# Mutating an antibody Fv against a Morganella morganii RNA polymerase alpha domain protein

The starting design was an antibody Fv, with heavy (HC) and light (LC) variable domains, set against the DNA-directed RNA polymerase subunit alpha C-terminal domain-containing protein of Morganella morganii. All structures and binding effects described here, however plausible, were computed rather than measured.

Target, possibly one domain of the protein: MARFEILTRGDSFPEILELGLSVRAANCLKQAGIVTTGLLLKETEVNLLRIPGIGSQILREIIESIKPFGLKLKKDSNSE

Starting design: VH: EVQLVESGGGVVQPGGSLRLSCAASGFTFSSYFMHWVRQAPGKGLEWVSVIYDEDSETYYADSVKGRFSISRDDSKNSLYLQMNSLRTEDTALYYCAKGIQGDDDVFLFLNFIMDVWGQGTTVTVSS VL: QSVLTQPPSASGTPGQRVTISCSGSSSNIGYFGVNWYQQLPGTAPKLLIYSNNQRPSGVPDRFSGSKSGTSASLAISGLQSEDEADYYCAAFDVGARVVFGGGTKLTVL

Co-folded model of the target and the binder:
Amino acid sequence: MARFEILTRGDSFPEILELGLSVRAANCLKQAGIVTTGLLLKETEVNLLRIPGIGSQILREIIESIKPFGLKLKKDSNSE
Amino acid sequence: EVQLVESGGGVVQPGGSLRLSCAASGFTFSSYFMHWVRQAPGKGLEWVSVIYDEDSETYYADSVKGRFSISRDDSKNSLYLQMNSLRTEDTALYYCAKGIQGDDDVFLFLNFIMDVWGQGTTVTVSS
Amino acid sequence: QSVLTQPPSASGTPGQRVTISCSGSSSNIGYFGVNWYQQLPGTAPKLLIYSNNQRPSGVPDRFSGSKSGTSASLAISGLQSEDEADYYCAAFDVGARVVFGGGTKLTVL
């Protein structure tokens, strides 16, 4: 399927360093093991806020960095 | 079965305003990104604007930014384009179009593939 | 000029194979792939190919697409008179959201 093919091609995603994140935001993601854009896209806002050093300011930075590439974080489902 | 029908085109003078409508049927309108695309007489396609599904986030081509406003009314299955400060270069056939994918996908860029188009409504801006 | 570059015209005779090129950049075709629209004379555009090489239901398999890096190609095999139309490549773009090529007018001789 075309969606699956796009997802699995490494050269079809911007590298995480191409997102233009601050050093602080990039380090928080790296320390949490989120070292690729593909891994970042598996996260929800709630899950990112649980990462040490990621508060609302850095979360907004992350969301705004992926938006130009037509990407968003996974939506939180009902908490249960 | 999916249908999009544009209306509201007409002849206006430069500096005037028009409001276009697009009536949608045959699909769950509220689930899809909706687009406006225009085509000047004898010219190619030019993307104008998009409105997202649930959050109604909007984007515009630079050529219309600040002058045009896209909106939707999901209870009426309707898409709108408010065009203000019209210029002669806005003269075109205006199409509404439906994004191919209608869900909360992480890959939003897929919603910019337009699988169903209306037949268009003509806007003429002349003195 | 158009962000995506297409030849302004192409031609062929019935039964031939014709290709239409589309050239873009990393910010559009490179990251996001290409889509193709067919516009028959006097009609609205119709989605012909999406995500480089996927055909919507109802599009004959003599239409095919490909992508290499930042360039794309639409191929039409077994050319028929009803294929005479304008063909547009399109892509999502980081800055511009949606970009189109200038269109290729295909004439069937």

Numbering runs sequentially along each chain, not by an antibody scheme. Binder residues are marked HC or LC, and unmarked residues belong to the target.

CDR-H3 lay along the target loop from Gly70 to Lys75. HC Val106, HC Leu108 and HC Phe109 hydrogen-bonded to it backbone to backbone, while HC Phe107 nestled against Leu7, Phe13 and Leu71. Salt bridges joined HC Glu57 to Lys67, HC Asp104 to Lys72 and Lys75, and HC Asp105 to Arg3. The light chain covered Pro68 and Phe69 and reached Phe13 and Glu18.

Each mutant was made from the working design, the best so far, and compared with it.

## HC Leu108Phe and LC Asn53Ser

HC Leu108, in CDR-H3, rested against Gly70 and Lys72 and hydrogen-bonded to the Gly70 backbone. LC Asn53, in CDR-L2, grazed Glu5.

These mutations were predicted to hurt binding badly. The mutant could not be placed reliably on the target. A rigid ring may have crowded the paired backbones, though the two changes were not separated.

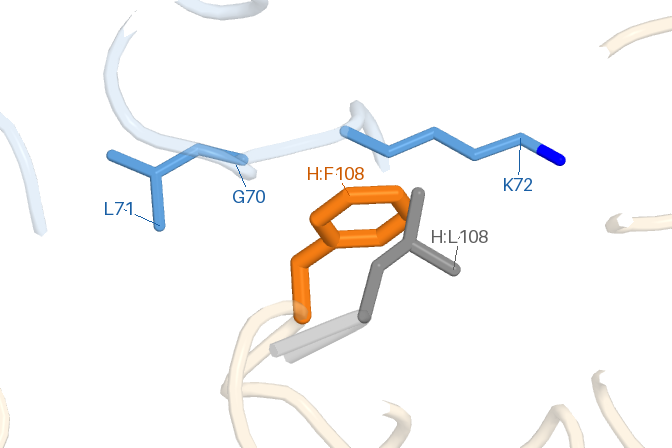
HC Leu108Phe by Gly70, Leu71 and Lys72, with the old side chain gray, the new one orange and target residues blue. Each close-up shows one of several predicted models, with close polar atoms joined by dashes; only those that persist from model to model count as bonds in the text.

## HC Glu57Asp and HC Asp105Pro

HC Glu57, in CDR-H2, formed a salt bridge with Lys67, as HC Asp105 in CDR-H3 did with Arg3.

The computed result was far weaker binding, with no dependable pose. Aspartate has a shorter reach than glutamate, and proline removes a charge while constraining the backbone. Either could have been responsible.

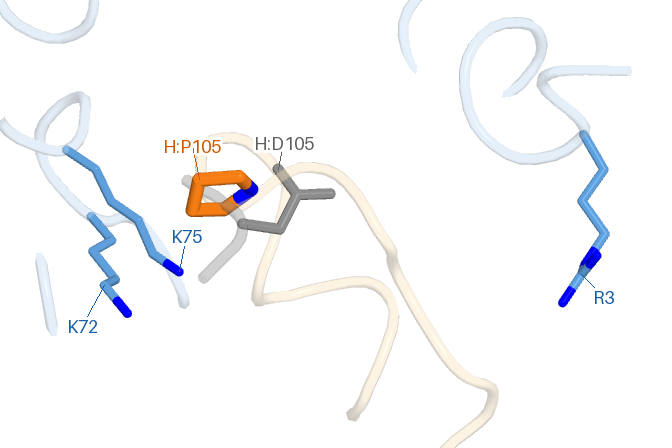
HC Asp105Pro with Arg3, Lys72 and Lys75.

## HC Asp105Asn and LC Ser51Asp

HC Asp105 paired with Arg3, while LC Ser51 in CDR-L2 brushed Ile6.

The binder carrying both mutations fell far short of the working design in predicted binding, and its placement was uncertain. Asparagine keeps aspartate's shape without its charge, which may have mattered, but so may the new acid beside nonpolar Ile6.

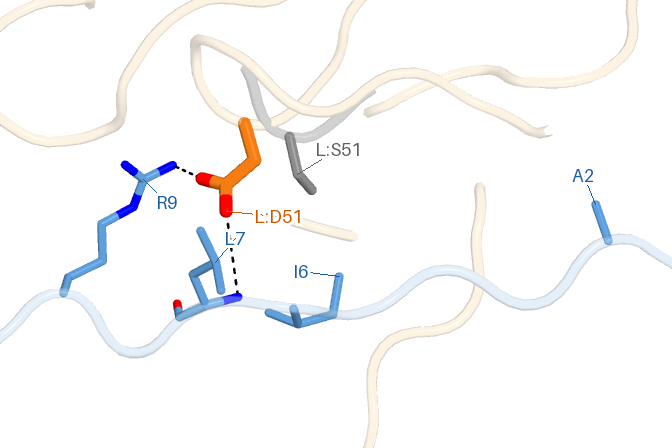
LC Ser51Asp with Ala2, Ile6, Leu7 and Arg9.

## HC Glu54Gln and HC Val106Trp

HC Glu54, in CDR-H2, only just reached Lys75. HC Val106 sat against Leu41 and Lys74, its backbone bonded to that of Lys72.

The pair amounted to a severe downgrade in modelled binding, and no trustworthy complex emerged. Tryptophan may have been too large for a spot where the backbones met so closely, although it was not tested alone.

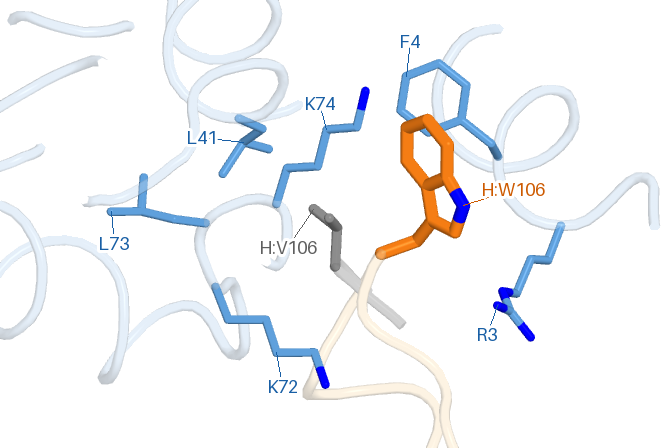
HC Val106Trp with Leu41, Lys72, Leu73 and Lys74.

## HC Asp105Glu and HC Phe107Lys

HC Asp105 supplied the bridge to Arg3, and HC Phe107 occupied the hydrophobic patch of Leu7, Phe13 and Leu71.

These mutations pushed predicted binding sharply downward, leaving the pose unresolved. Burying lysine among nonpolar groups is usually costly, but the longer acid may also have fitted poorly.

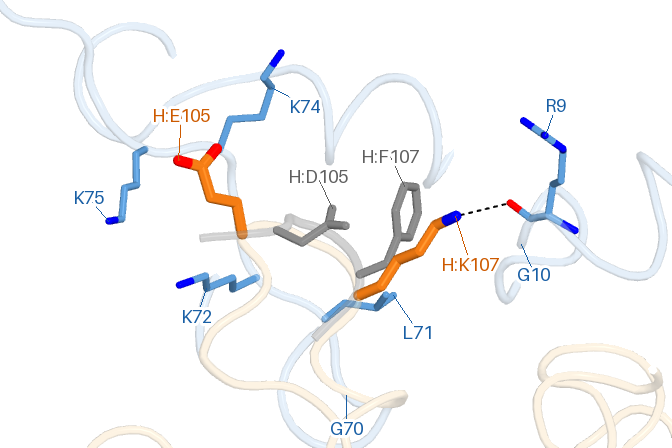
HC Phe107Lys and HC Asp105Glu with Arg9, Gly70, Leu71 and Lys72.

## LC Asn53Val and LC Arg97Val

LC Asn53 made glancing contact with Glu5. LC Arg97, in CDR-L3, leaned on Pro68 and hydrogen-bonded to its backbone.

The substitutions were expected to do serious harm to binding. No convincing pose was found. Valine's side chain cannot donate a hydrogen bond, so a lost hold on Pro68 was one possible cause.

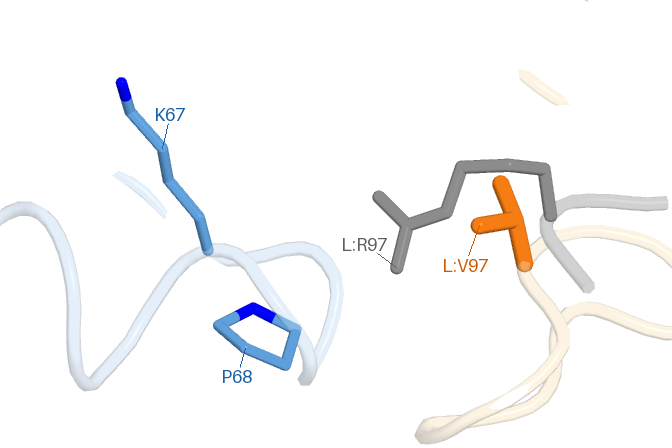
LC Arg97Val with Lys67 and Pro68.

## HC Asp105Trp and LC Ser51Tyr

HC Asp105 was the partner of Arg3, and LC Ser51 lay at the edge of Ile6.

Binding was computed to be much weaker, without a credible docked arrangement. Both sites exchanged a small polar residue for a large aromatic, so crowding and the lost charge were both candidates.

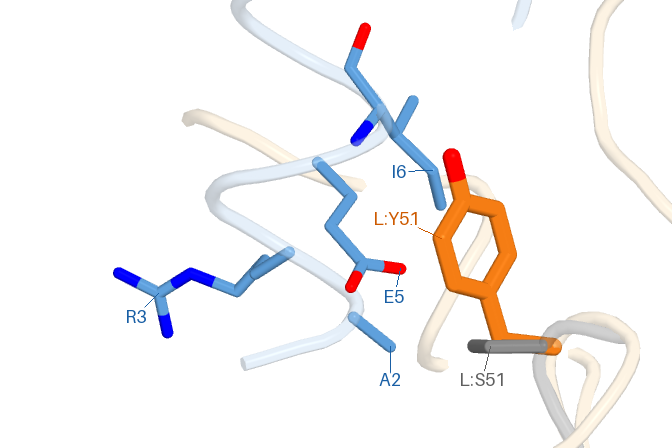
LC Ser51Tyr, laid onto the earlier design's pose, with Ala2, Arg3, Glu5 and Ile6.

## HC Leu110Met

HC Leu110, in CDR-H3, lay against Arg3.

This mutant underperformed the working design in predicted binding. Methionine contacted Ile6 instead of Arg3. Its flexible, unbranched chain perhaps supported the target's N-terminal segment less well than leucine had.

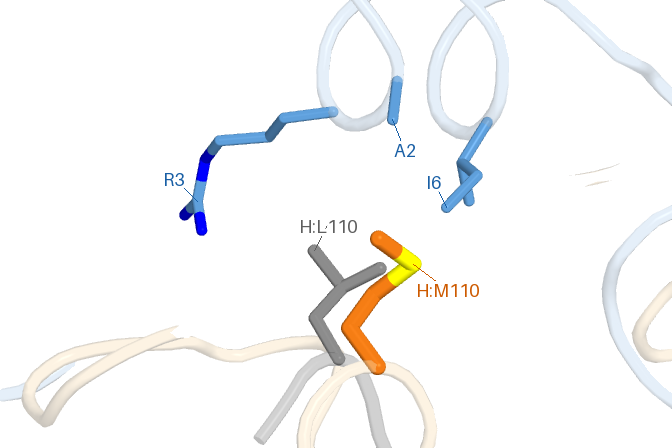
HC Leu110Met with Ala2, Arg3 and Ile6.

## LC Ser51Ala and LC Val94Ile

LC Ser51 skimmed Ile6, and LC Val94 in CDR-L3 covered Pro68 and Phe69.

The pair was roughly neutral for modelled binding and was not kept. Both new residues retained their predecessors' contacts, probably because alanine is small like serine and isoleucine shares valine's branching at the beta carbon.

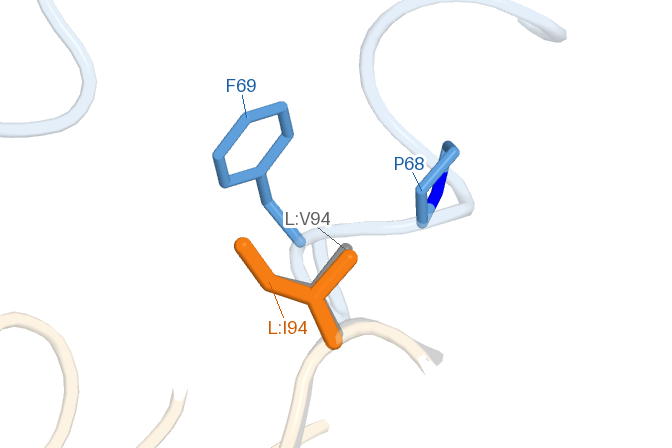
LC Val94Ile with Pro68 and Phe69.

## HC Asp105Leu

Here the aspartate that bridged to Arg3 was replaced on its own.

The mutation drove predicted binding steeply down, and the binder had no well-defined position. This isolated HC Asp105 as important in the starting design. Since the mutant containing glutamate also fared badly, aspartate's length or its influence on loop shape may have counted alongside its charge.

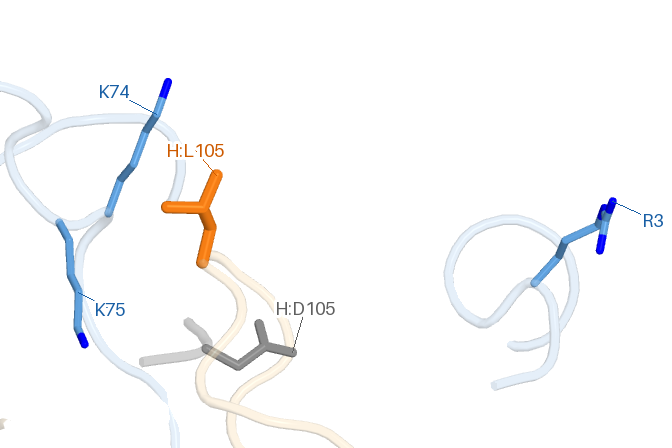
HC Asp105Leu with Arg3, Lys74 and Lys75.

## HC Glu54Tyr and LC Phe32Met

HC Glu54 was in marginal contact with Lys75, and LC Phe32 in CDR-L1 rested on Phe69.

Together the mutations left predicted binding about unchanged and were set aside. The tyrosine met Lys72, and the methionine lay against Ser12 and Phe13. HC Asp103 gained a salt bridge with Lys75, HC Phe107 reached Arg3 and HC Leu108 reached Leu71, but LC Tyr31 lost its hydrogen bond to Glu18. Gains and losses apparently cancelled.

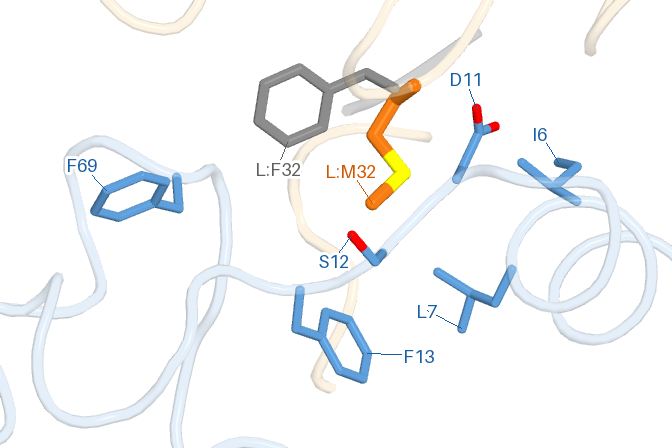
LC Phe32Met with Ser12, Phe13 and Phe69.

## HC Asp53Asn and HC Glu54Gln

Of these CDR-H2 neighbours, HC Asp53 had no persistent target contact and HC Glu54 grazed Lys75.

The computed outcome was tighter binding, and this mutant became the working design. Neither amide touched the target consistently, so contacts did not explain the gain. Removing adjacent negative charges may have eased repulsion within the binder. The result also cast suspicion on HC Val106Trp, the earlier companion of HC Glu54Gln.

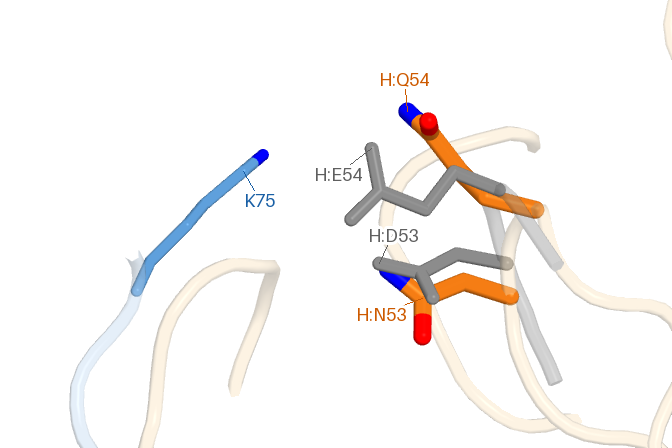
HC Glu54Gln and HC Asp53Asn with Lys75.

## LC Val94Leu

LC Val94 sat against both Pro68 and Phe69.

The leucine mutant trailed the working design by a wide margin in predicted binding. Leucine kept only the Phe69 contact, and LC Arg97 no longer leaned on Pro68. Isoleucine had preserved both of valine's contacts, suggesting that branching close to the backbone suited this surface.

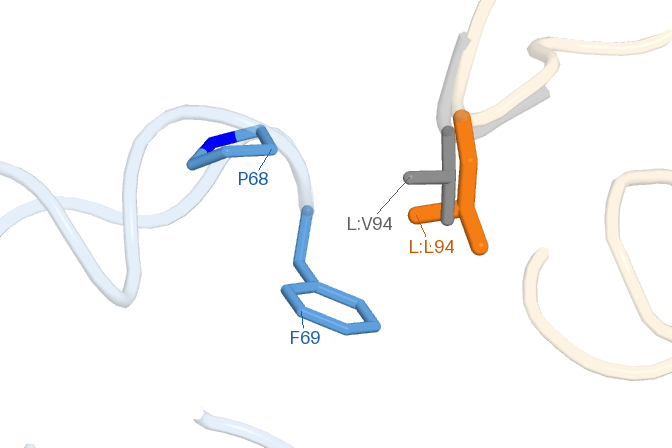
LC Val94Leu with Pro68 and Phe69.

## LC Asp93Gln

LC Asp93, in CDR-L3, had no lasting contact with the target.

The mutation was an upgrade to modelled binding and was carried forward. Glutamine merely brushed Pro68, but LC Gly95 gained a backbone-to-backbone hydrogen bond with that proline. A subtle resettling of CDR-L3 may have outweighed the contacts lost between HC Gln101 and Arg3, HC Phe107 and Phe13, and LC Arg97 and Pro68.

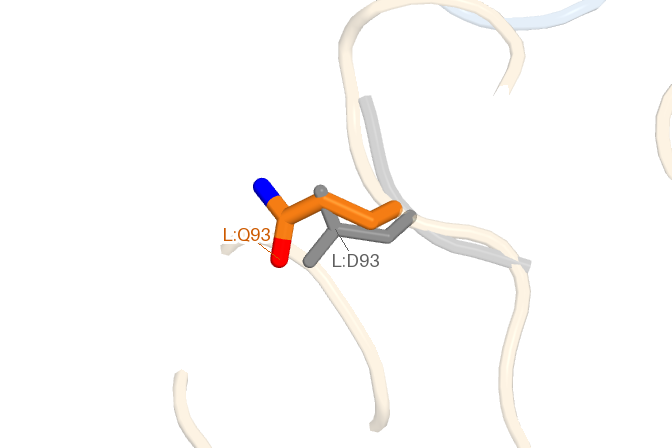
LC Asp93Gln, with no target residue close enough to be drawn.

## HC Glu57Gln and HC Val106Tyr

HC Glu57 bridged to Lys67. HC Val106 now touched Lys74 and still bonded to the Lys72 backbone.

The pair sent predicted binding far lower, with no reliable pose. Glutamine cannot form the salt bridge, and tyrosine added bulk beside the paired backbones, so either could have done the damage.

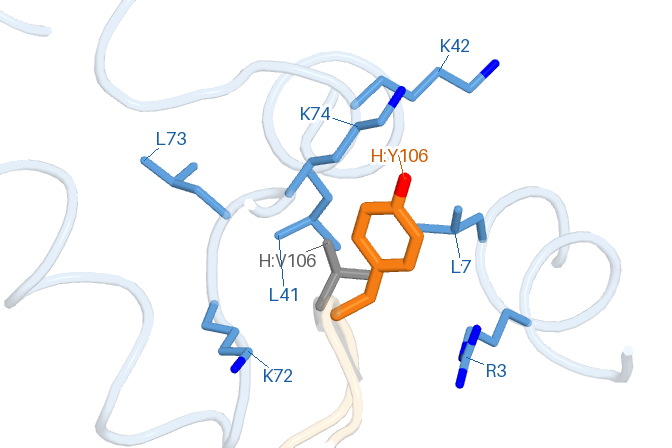
HC Val106Tyr with Leu41, Lys72, Leu73 and Lys74.

## HC Val106Trp and HC Leu110Phe

HC Val106 held its place by Lys72 and Lys74, while HC Leu110 contacted Arg3 and Ile6 in this working design.

These mutations were predicted to impair binding greatly, and the complex could not be modelled with confidence. Enlarging both residues may have kept CDR-H3 from lying flush.

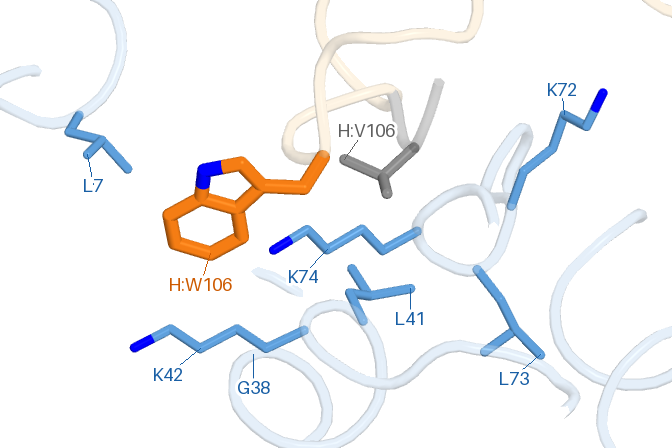
HC Val106Trp with Leu41, Lys72, Leu73 and Lys74.

## HC Val106Phe and HC Leu110Tyr

The same sites were changed, the valine beside Lys72 and Lys74 and the leuccine beside Arg3 and Ile6.

Computed binding was far weaker, and the pose shifted. The phenylalanine contacted Leu41 and Lys72 without the backbone hydrogen bond, while the tyrosine met Leu71 and bonded to the Thr8 backbone. HC Val2 reached Met1, and HC Asp115 and LC Leu47 reached Phe4. However, the salt bridges to Lys67 and Arg3 vanished, as did the contact of HC Phe107 with Leu7. The rings seemed to fit only by displacing the binder.

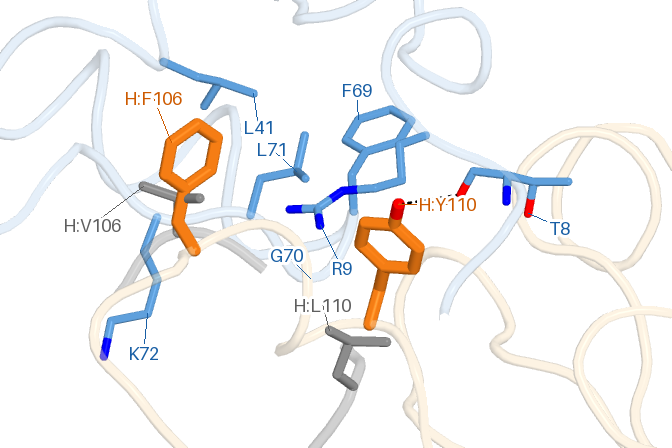
HC Val106Phe and HC Leu110Tyr with Thr8, Leu41, Leu71 and Lys72.

## LC Gly30Lys and LC Ala96Pro

LC Gly30, in CDR-L1, hydrogen-bonded through its backbone to Ser12. LC Ala96, in CDR-L3, lightly touched Pro68.

The binder carrying both outperformed the working design in predicted binding and replaced it. The lysine only grazed Ser12, whereas the proline settled against Pro68 and may have stiffened CDR-L3, though neither was tested alone. HC Asp105 lost its salt bridge with Arg3, so that bridge was apparently dispensable by this stage.

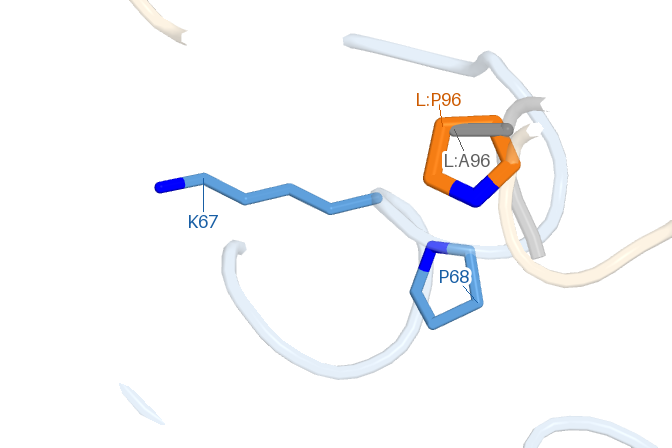
LC Ala96Pro with Lys67 and Pro68.

## What the predictions favor for this target

The best design combined HC Asp53Asn, HC Glu54Gln, LC Gly30Lys, LC Asp93Gln and LC Ala96Pro. It was predicted to bind far better than the start, with a confidently modelled interface.

Final design: VH: EVQLVESGGGVVQPGGSLRLSCAASGFTFSSYFMHWVRQAPGKGLEWVSVIYNQDSETYYADSVKGRFSISRDDSKNSLYLQMNSLRTEDTALYYCAKGIQGDDDVFLFLNFIMDVWGQGTTVTVSS VL: QSVLTQPPSASGTPGQRVTISCSGSSSNIKYFGVNWYQQLPGTAPKLLIYSNNQRPSGVPDRFSGSKSGTSASLAISGLQSEDEADYYCAAFQVGPRVVFGGGTKLTVL

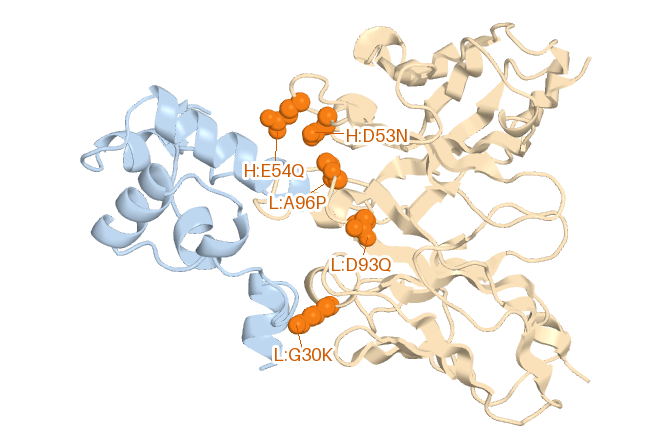
The whole final complex, with the target pale blue, the binder pale orange and side chains that differ from the start as orange spheres.

The predictions favored a binder that gripped the stretch from Lys67 to Lys75. HC Val106, HC Leu108 and HC Phe109 paired with the backbone at Gly70 and Lys72, and compact aliphatic side chains appeared to suit the first two positions. HC Phe107 gave Leu7 a hydrophobic partner, while the acids HC Glu57 and HC Asp104 matched the target's lysines.

On the light chain, the favored arrangement put LC Phe32, LC Phe92 and a beta-branched residue at LC 94 against Phe69, with LC Tyr31 by Ser12 and Phe13. LC Gly95 bonded to Pro68, and LC Pro96 lay against it. Gains came around this core, including where amides replaced acids that had little target contact.

The predictions argued most directly against leucine at LC 94, methionine at HC 110 and replacing HC Asp105, even though its salt bridge eventually disappeared. Paired mutations gave less certain warnings against aromatics at HC 106, 108 and 110, a charge at HC 107, valine at LC 97, and shortening or neutralizing HC Glu57.